# Shaping an antibody against a MobA-like protein

The starting design is an antibody Fv that sits across loops and neighbouring helices of its target, a MobA-like NTP transferase domain-containing protein from unclassified Euryarchaeota.

Target: MSCTCVILAGGTSFRMKEDKALLFDNVNQLNQRLTDLGFTTVIACGNKNRVDLFDGNCIPDPSDADSLSDVIRFFVNSTEGEIQFFPCDMYLLSAESIQSILNQLPGIPVDHNGREQYTLARTHSGWIPSKQTTLRELFATFPRNDMGEHGIELMNFNHPDQLEVLSKLNR

Starting design: VH: EVQLVESGGGLVQPGGSLRLSCAASGFTDDNLNVHWVRQAPGKGLEWVASIYPVQDFTYYADSVKGRFTISADTSKNTAYLQMNSLRAEDTAVYYCARASIINFRTLKYWGQGTLVTVSS VL: DIQMTQSPSSLSASVGDRVTITCRASQSISNNVAWYQQKPGKAPKLLIYSANKLSSGVPSRFSGSRSGTDFTLTISSLQPEDFATYYCQQSRRLKQTFGQGTKVEIK

The predicted pose of the binder on its target:
Amino acid sequence: MSCTCVILAGGTSFRMKEDKALLFDNVNQLNQRLTDLGFTTVIACGNKNRVDLFDGNCIPDPSDADSLSDVIRFFVNSTEGEIQFFPCDMYLLSAESIQSILNQLPGIPVDHNGREQYTLARTHSGWIPSKQTTLRELFATFPRNDMGEHGIELMNFNHPDQLEVLSKLNR
Amino acid sequence: EVQLVESGGGLVQPGGSLRLSCAASGFTDDNLNVHWVRQAPGKGLEWVASIYPVQDFTYYADSVKGRFTISADTSKNTAYLQMNSLRAEDTAVYYCARASIINFRTLKYWGQGTLVTVSS
Amino acid sequence: DIQMTQSPSSLSASVGDRVTITCRASQSISNNVAWYQQKPGKAPKLLIYSANKLSSGVPSRFSGSRSGTDFTLTISSLQPEDFATYYCQQSRRLKQTFGQGTKVEIK
């Protein structure tokens, strides 16, 4: 069963003053880890002026995309087989956690706080995505996957106070 | 059955123009991402241009930038390569290709090619 | 621009031989390499994508591998239909580049 990995690296982060996709070289490092594991990868780079920001197979968003749901629908409709999505703002992912995510059955992983991580969705082959605008609604029928000990590493970091924590952990 | 058919090749004088067409059929997706690759007689493959209509995005090899224009009419499932200010070194078989949906630039599907000869 | 240096430019081999063709990228491109076969007068045919994955319908005697920026296409036991020219291609960047080709001829 083929699985394509799509790294969601579009958009801006006005709260953090920095492009979250560029922090800690995370997108490039994640892409390298996935390609080293033998996966076909795509970097969804957002606006077409970002196509050179990342070291990999960058594809801009559809010109009429207004939401992340639109971007996800595009990749699902353009790709055969399963897709494993990854966000650009999970900075704590270890190789072991990435492997655990890659081994999930189609579904939505749940982090240690009980939050559903829609940008880590694993889609099944032949899924026809709805036209819903929110990720929660888009994935409403997907099963939820408990990530166990790896749940702490699935935290999104999108506020300056969280960035300080990340800096201390990466020392 | 998926198919790509090129047309519009021929003999043209230096400085002239030609418009190549790439008609696609049998594909299940609407993207119509098309790549033009050329091969001069006895030479290797050279990428020329790519179009991603859904992203409204085009990209060109340096050797053709400013002279060639790639476009698409998704209602006709057809891509075009407008070639202006042609030079002798543009003489080649021109292939259109579509990527595998896995990699977007891995060229799974190819047409038969159309010959463009630029000679006085 | 990323250059793909392919070697050898030609080789002679017999049916049943193991054939190895090498392509070196001028910079890191991860696994973003494809291999194509082309017979005279025909369009190229995709053999390998993502450095080592077999395209559908391609015989298992074809394989690909990567070591750093060196990529290898191997034909484990050459068949009569495998006499052709082979090209590597990097797909890491929008500016796609091909190796110059390797012609595999009957010895």

Antibody residues carry H: or L: for the heavy or light chain, numbered sequentially along each; target residues have no prefix. CDR-H2 lies against K48 and the P60–S63 loop, CDR-H3 reaches N57 and F74, and the light chain covers T35 and D55.

Every structure and outcome here is a computed prediction, untested at the bench. Each mutant is built on the best design so far, the incumbent, and compared with it.

## 1. H:Q55N and L:N31W

H:Q55 rests on P60 and hydrogen-bonds to its backbone; L:N31 touches T35 and bonds to F39's backbone. Is this mutant predicted to be a poorer binder than the incumbent?

Yes, far poorer, with no reliable placement. Shorter asparagine may fall short of P60, or tryptophan may crowd T35.

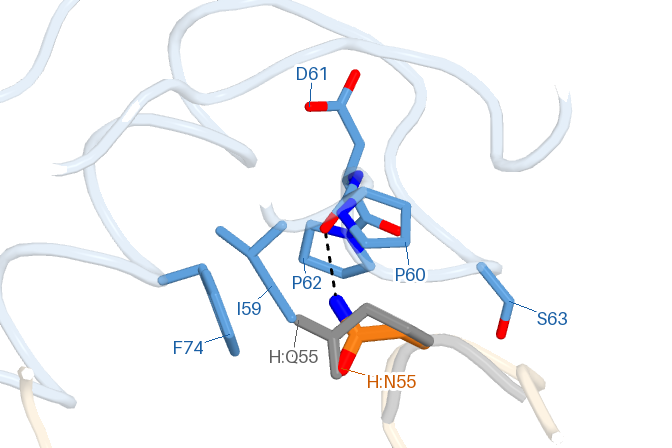
H:Q55N near P60 and F74, with the old side chain gray, the new one orange and target residues blue. In every panel, a dashed line is a polar contact in that particular model; the text goes by what most predictions agree on, which may be fewer bonds.

## 2. H:V54L and H:Q55V

H:V54 nestles against P62 and F74, its backbone bonded to S63, while H:Q55 holds P60. Does the modelled mutant still hold on as well?

No, far less well, and its position is uncertain. Leucine may overfill a snug site, and valine's side chain cannot hydrogen-bond to P60.

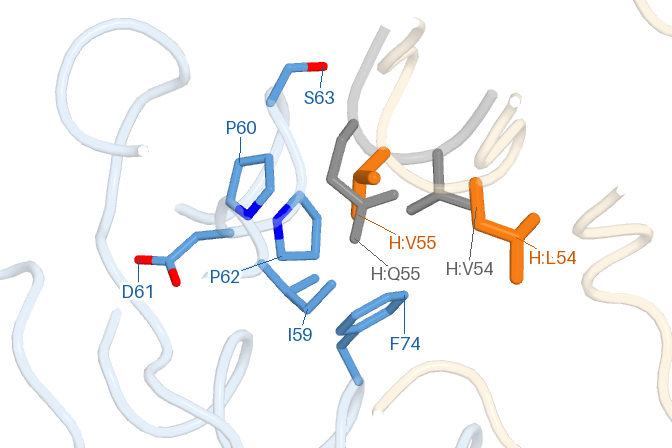
H:V54L and H:Q55V beside P60, P62, S63 and F74.

## 3. H:Q55E and L:R92F

H:Q55 bonds to P60; L:R92 lies along D55 and G56, salt-bridging D55 and bonding to its backbone. Are these swaps expected to increase affinity?

No; a large decrease is expected, with no clear docking. Charged glutamate cannot donate a hydrogen bond to P60's carbonyl, and phenylalanine may suit acidic D55 poorly.

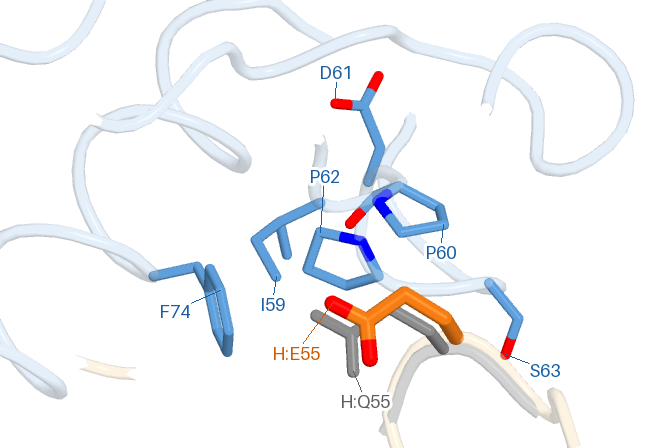
H:Q55E near P60 and D61, overlaid on the earlier pose.

## 4. H:Y52H and L:L94V

H:Y52 has no steady target contact, and L:L94 leans on V51. Is this pair predicted to be favourable or unfavourable?

Strongly unfavourable, leaving the interface unresolved. Valine may cover V51 less well, or the tyrosine may help support its own loop.

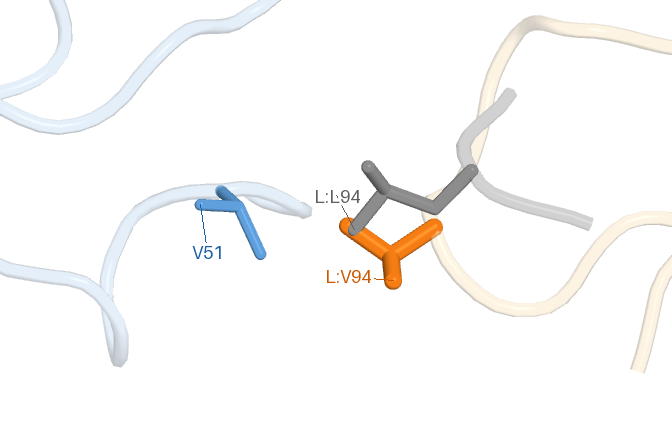
L:L94V beside V51.

## 5. H:Y52R and L:K53Y

H:Y52 lacks a consistent partner, while L:K53 hydrogen-bonds to G38's backbone. Should we expect a poorer binder?

Yes, a much poorer one, without a dependable pose. Arginine may bring charge too near hydrophobic I59 and F74, and tyrosine may miss the G38 bond.

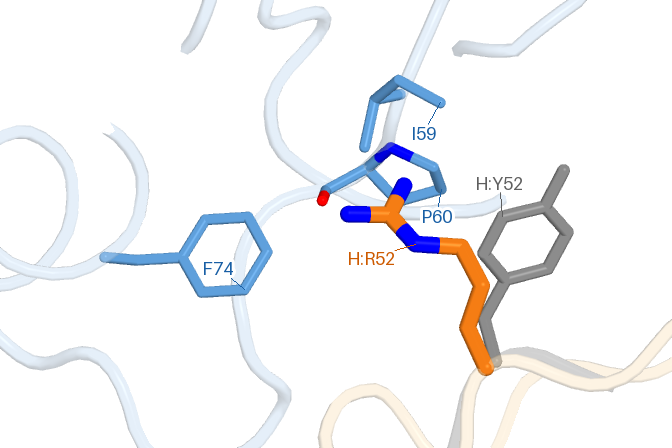
H:Y52R near I59, P60 and F74, overlaid on the earlier pose.

## 6. L:S30D and L:S50E

L:S30 bonds to Q32 and touches T35; L:S50 bonds to T40. Is the mutant predicted to hold on as well as before?

Yes, about as well, so the incumbent stays. L:D30 bonds to target N31 and Q32, while L:E50 and L:K53 both bond to T40. This polar edge apparently accepts acids without rewarding them.

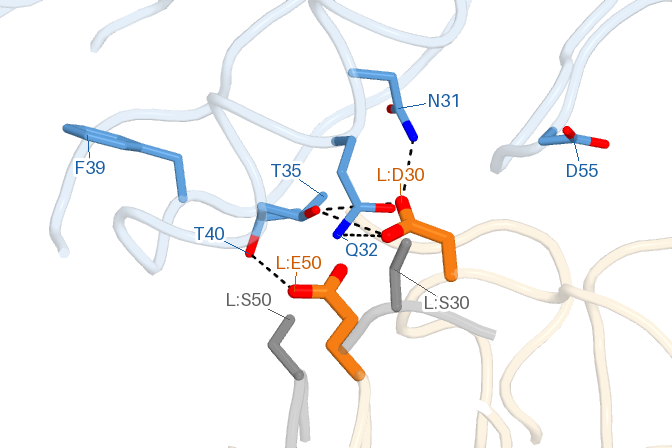
L:S30D and L:S50E with target N31, Q32 and T40.

## 7. H:Q55E and H:I102M

H:Q55 holds P60, and H:I102 sits against T40. Is affinity expected to rise?

No; a steep fall is expected, and no arrangement is convincing. Losing glutamine's hydrogen-bond donor is again a suspect, though flexible methionine may contribute.

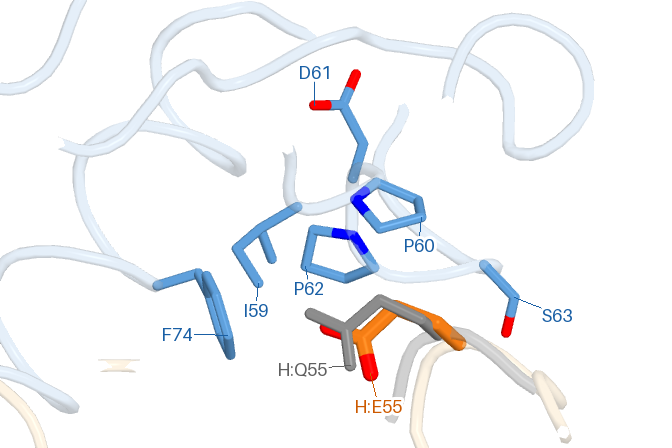
H:Q55E beside the I59–S63 loop, overlaid on the earlier pose.

## 8. L:S30Y and L:R92Y

L:S30 meets Q32 and T35, and L:R92 pairs with D55. Do two tyrosines look favourable or unfavourable in the model?

Unfavourable, with the contacts left uncertain. The rings may be too bulky for these polar sites.

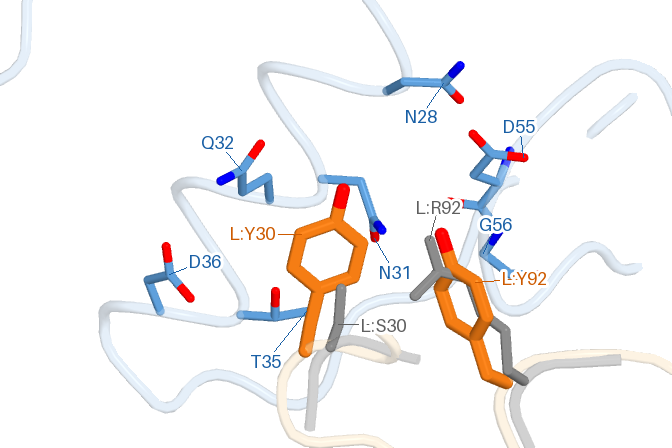
L:S30Y and L:R92Y near Q32, T35, D55 and G56.

## 9. H:Q55E and H:F104D

H:Q55 bonds to P60, while H:F104 presses against I59 and F74. Is the predicted result a poorer binder?

Yes, far poorer, with no trustworthy placement. Aspartate would be costly to bury against hydrophobic residues, but H:Q55E could also explain the loss.

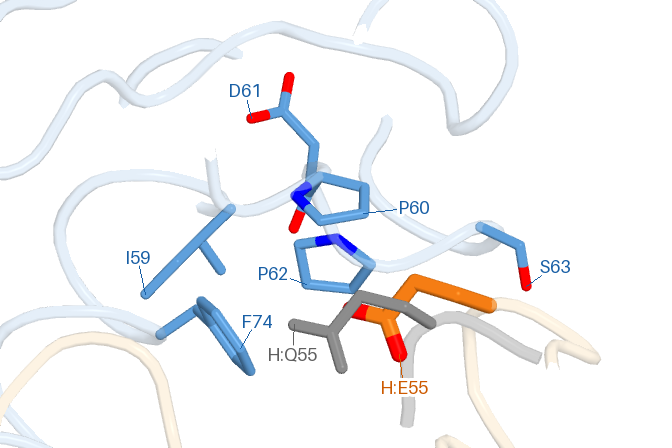
H:Q55E near P60, D61 and F74.

## 10. H:N103T and L:R92T

H:N103 bonds through its backbone to N57, and L:R92 salt-bridges D55. Does the modelled antibody keep its hold?

Yes, and it holds better, so both swaps enter the incumbent. H:T103 contacts F74 and F75, and L:T92 bonds backbone to backbone with N57. H:F104 trades I59 for T40, and L:S30 loses its Q32 bond.

Threonine's methyl group may suit the aromatic patch, while a compact L:T92 may let the backbones approach. Either swap could be responsible, but that salt bridge appears dispensable.

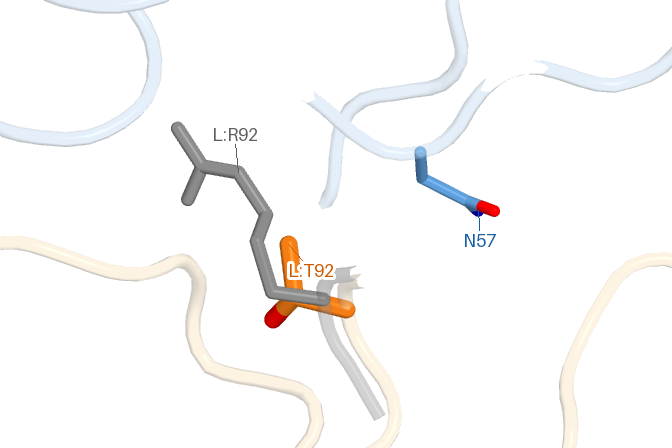
L:R92T beside N57, with the old binder overlaid on the new pose.

## 11. H:F57V and L:N31L

H:F57 spans K48, V51 and P60; L:N31 now touches G38 and bonds to its backbone. Should these swaps raise the computed affinity?

No; a large decrease is expected. H:V57 keeps only K48, L:L31 meets T35 without a hydrogen bond, and the antibody shifts, rearranging CDR-H3's contacts. Losing the ring's reach or the amide's bond could be the cause.

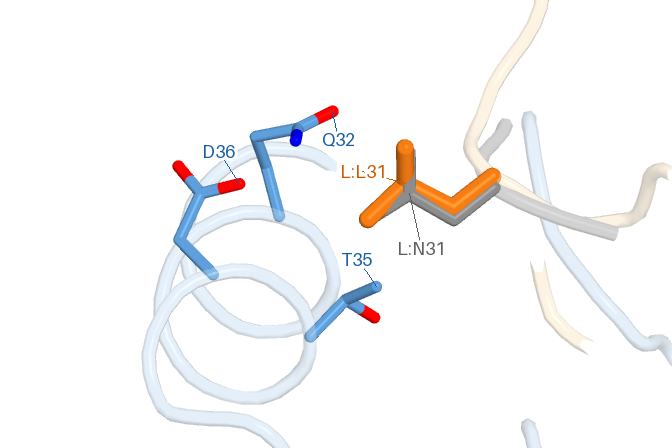
L:N31L near Q32, T35 and D36, with the old binder overlaid on the new pose.

## 12. L:S28H and L:N32Q

L:S28 bonds to Q32, while L:N32 only grazes T40 and N57. Is the predicted effect favourable or unfavourable?

Neither; it looks neutral, and the incumbent stays. L:H28 merely brushes Q32 and D55, while the longer L:Q32 settles against N57. H:N31 gains a bond to S78, and CDR-H3's contacts shuffle. Gains and losses may cancel.

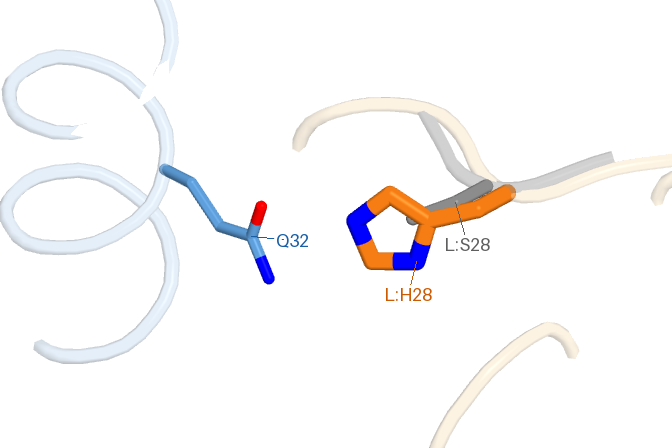
L:S28H beside target Q32, with the old binder overlaid on the new pose.

## 13. H:I101V and H:I102L

H:I101 skims S78, and H:I102 now rests against it. Is this mutant expected to bind more poorly?

Yes, more poorly. H:V101 gains packing against S78, but H:L102 makes only glancing contacts, including T4, T40 and V42. H:T103 loses F75, and H:F104 moves from T40 to I59. Side-chain shape probably matters here as well as hydrophobicity.

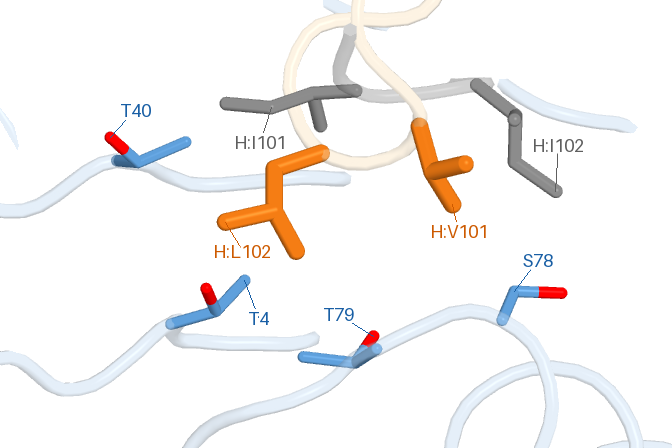
H:I101V and H:I102L near T4, T40, S78 and T79, with the old binder overlaid on the new pose.

## 14. H:Q55Y and L:I29Q

H:Q55 lies against P60, and L:I29 scarcely reaches T35. Is the predicted hold as good as before?

No, it is far weaker, with no settled pose. Tyrosine may crowd P60, or glutamine may disturb CDR-L1, where this isoleucine usually points inward.

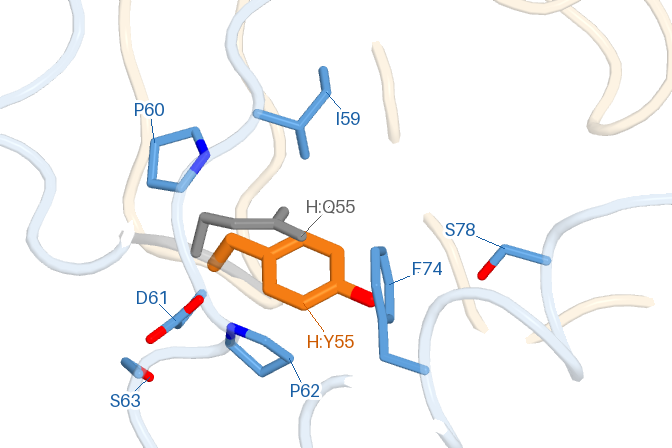
H:Q55Y near P60, F74 and S78, overlaid on the earlier pose.

## 15. H:Q55H and H:D56Q

H:Q55 touches P60, while H:D56 holds K48 through a salt bridge and a backbone hydrogen bond. Is an affinity gain expected?

No; a large loss is expected, and the placement is unreliable. Neutral glutamine cannot salt-bridge K48, and histidine may fit P60 poorly.

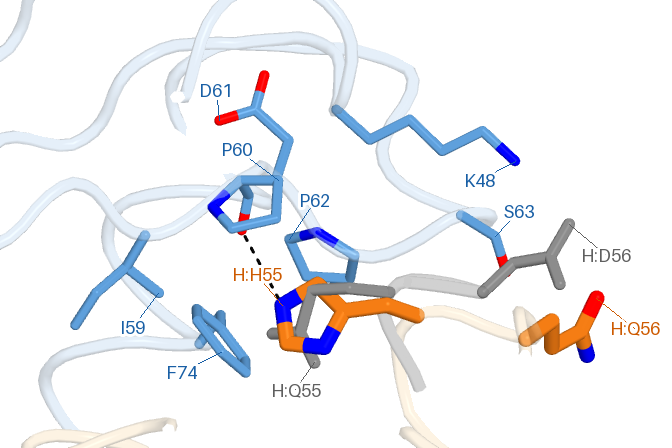
H:Q55H and H:D56Q beside K48 and P60.

## 16. H:F104G and L:L94W

H:F104 now lies on T40 and V42, and L:L94 on V51. Are these swaps predicted to be favourable or unfavourable?

Strongly favourable, and both are kept. L:W94 retains V51, bonds to C58's backbone, and uses its own backbone to bond to D52. H:G104 only brushes N57. The pose shifts: H:Y52 and H:I101 reach I59, and H:I101's backbone bonds to N57, while H:T103 loses F75 and H:R105 its N57 bond.

Tryptophan offers a broad surface plus a hydrogen-bond donor, and glycine may give CDR-H3 room to resettle. Their contributions cannot be separated.

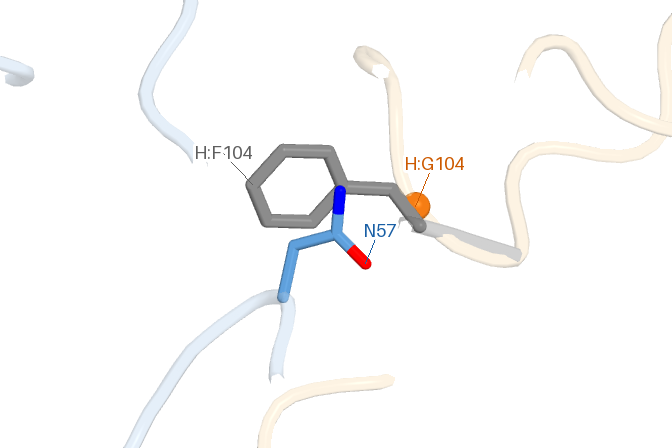
H:F104G beside N57, with the old binder overlaid on the new pose.

## What this target wants

The best design carries H:N103T, H:F104G, L:R92T and L:L94W. It is predicted to bind far better than the start, through a confidently modelled interface.

Final design: VH: EVQLVESGGGLVQPGGSLRLSCAASGFTDDNLNVHWVRQAPGKGLEWVASIYPVQDFTYYADSVKGRFTISADTSKNTAYLQMNSLRAEDTAVYYCARASIITGRTLKYWGQGTLVTVSS VL: DIQMTQSPSSLSASVGDRVTITCRASQSISNNVAWYQQKPGKAPKLLIYSANKLSSGVPSRFSGSRSGTDFTLTISSLQPEDFATYYCQQSTRWKQTFGQGTKVEIK

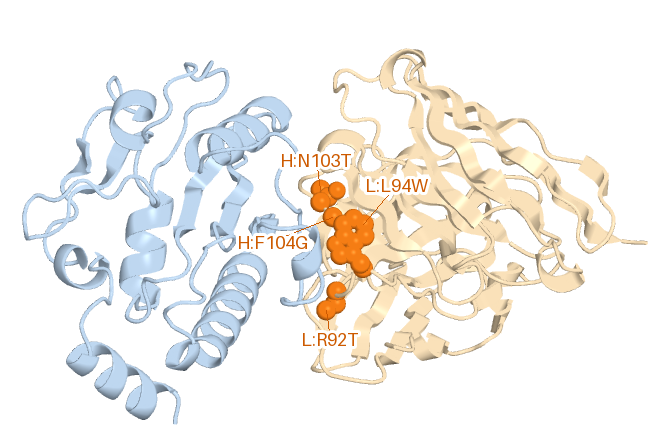
The final complex, with the target pale blue, the binder pale orange and side chains changed from the start as orange spheres.

The predictions favour preserving CDR-H2: compact H:V54 against P62 and F74, the H:Q55 amide at P60, acidic H:D56 at K48, and aromatic H:Y52 and H:F57 over I59 and V51. Every mutant altering this loop fares far worse, though each carries two swaps.

In CDR-H3, they favour isoleucines at H:I101, covering I59 and F74, and H:I102, covering T4, T40, V42 and T79. Both bond to N57 through their backbones. Small H:T103 and H:G104 follow, perhaps serving mainly to shape the loop.

On the light chain, they favour compact L:T92 at D55 and G56, positive L:R93 pairing with D55, large L:W94 at V51 and C58, and polar L:N31 bonding to T35 and D36. Acids replacing L:S30 and L:S50 look tolerated but bring no gain. The predictions argue against aromatics in place of L:T92, an acid in place of H:G104, and trusting conservative swaps in tightly fitted loops.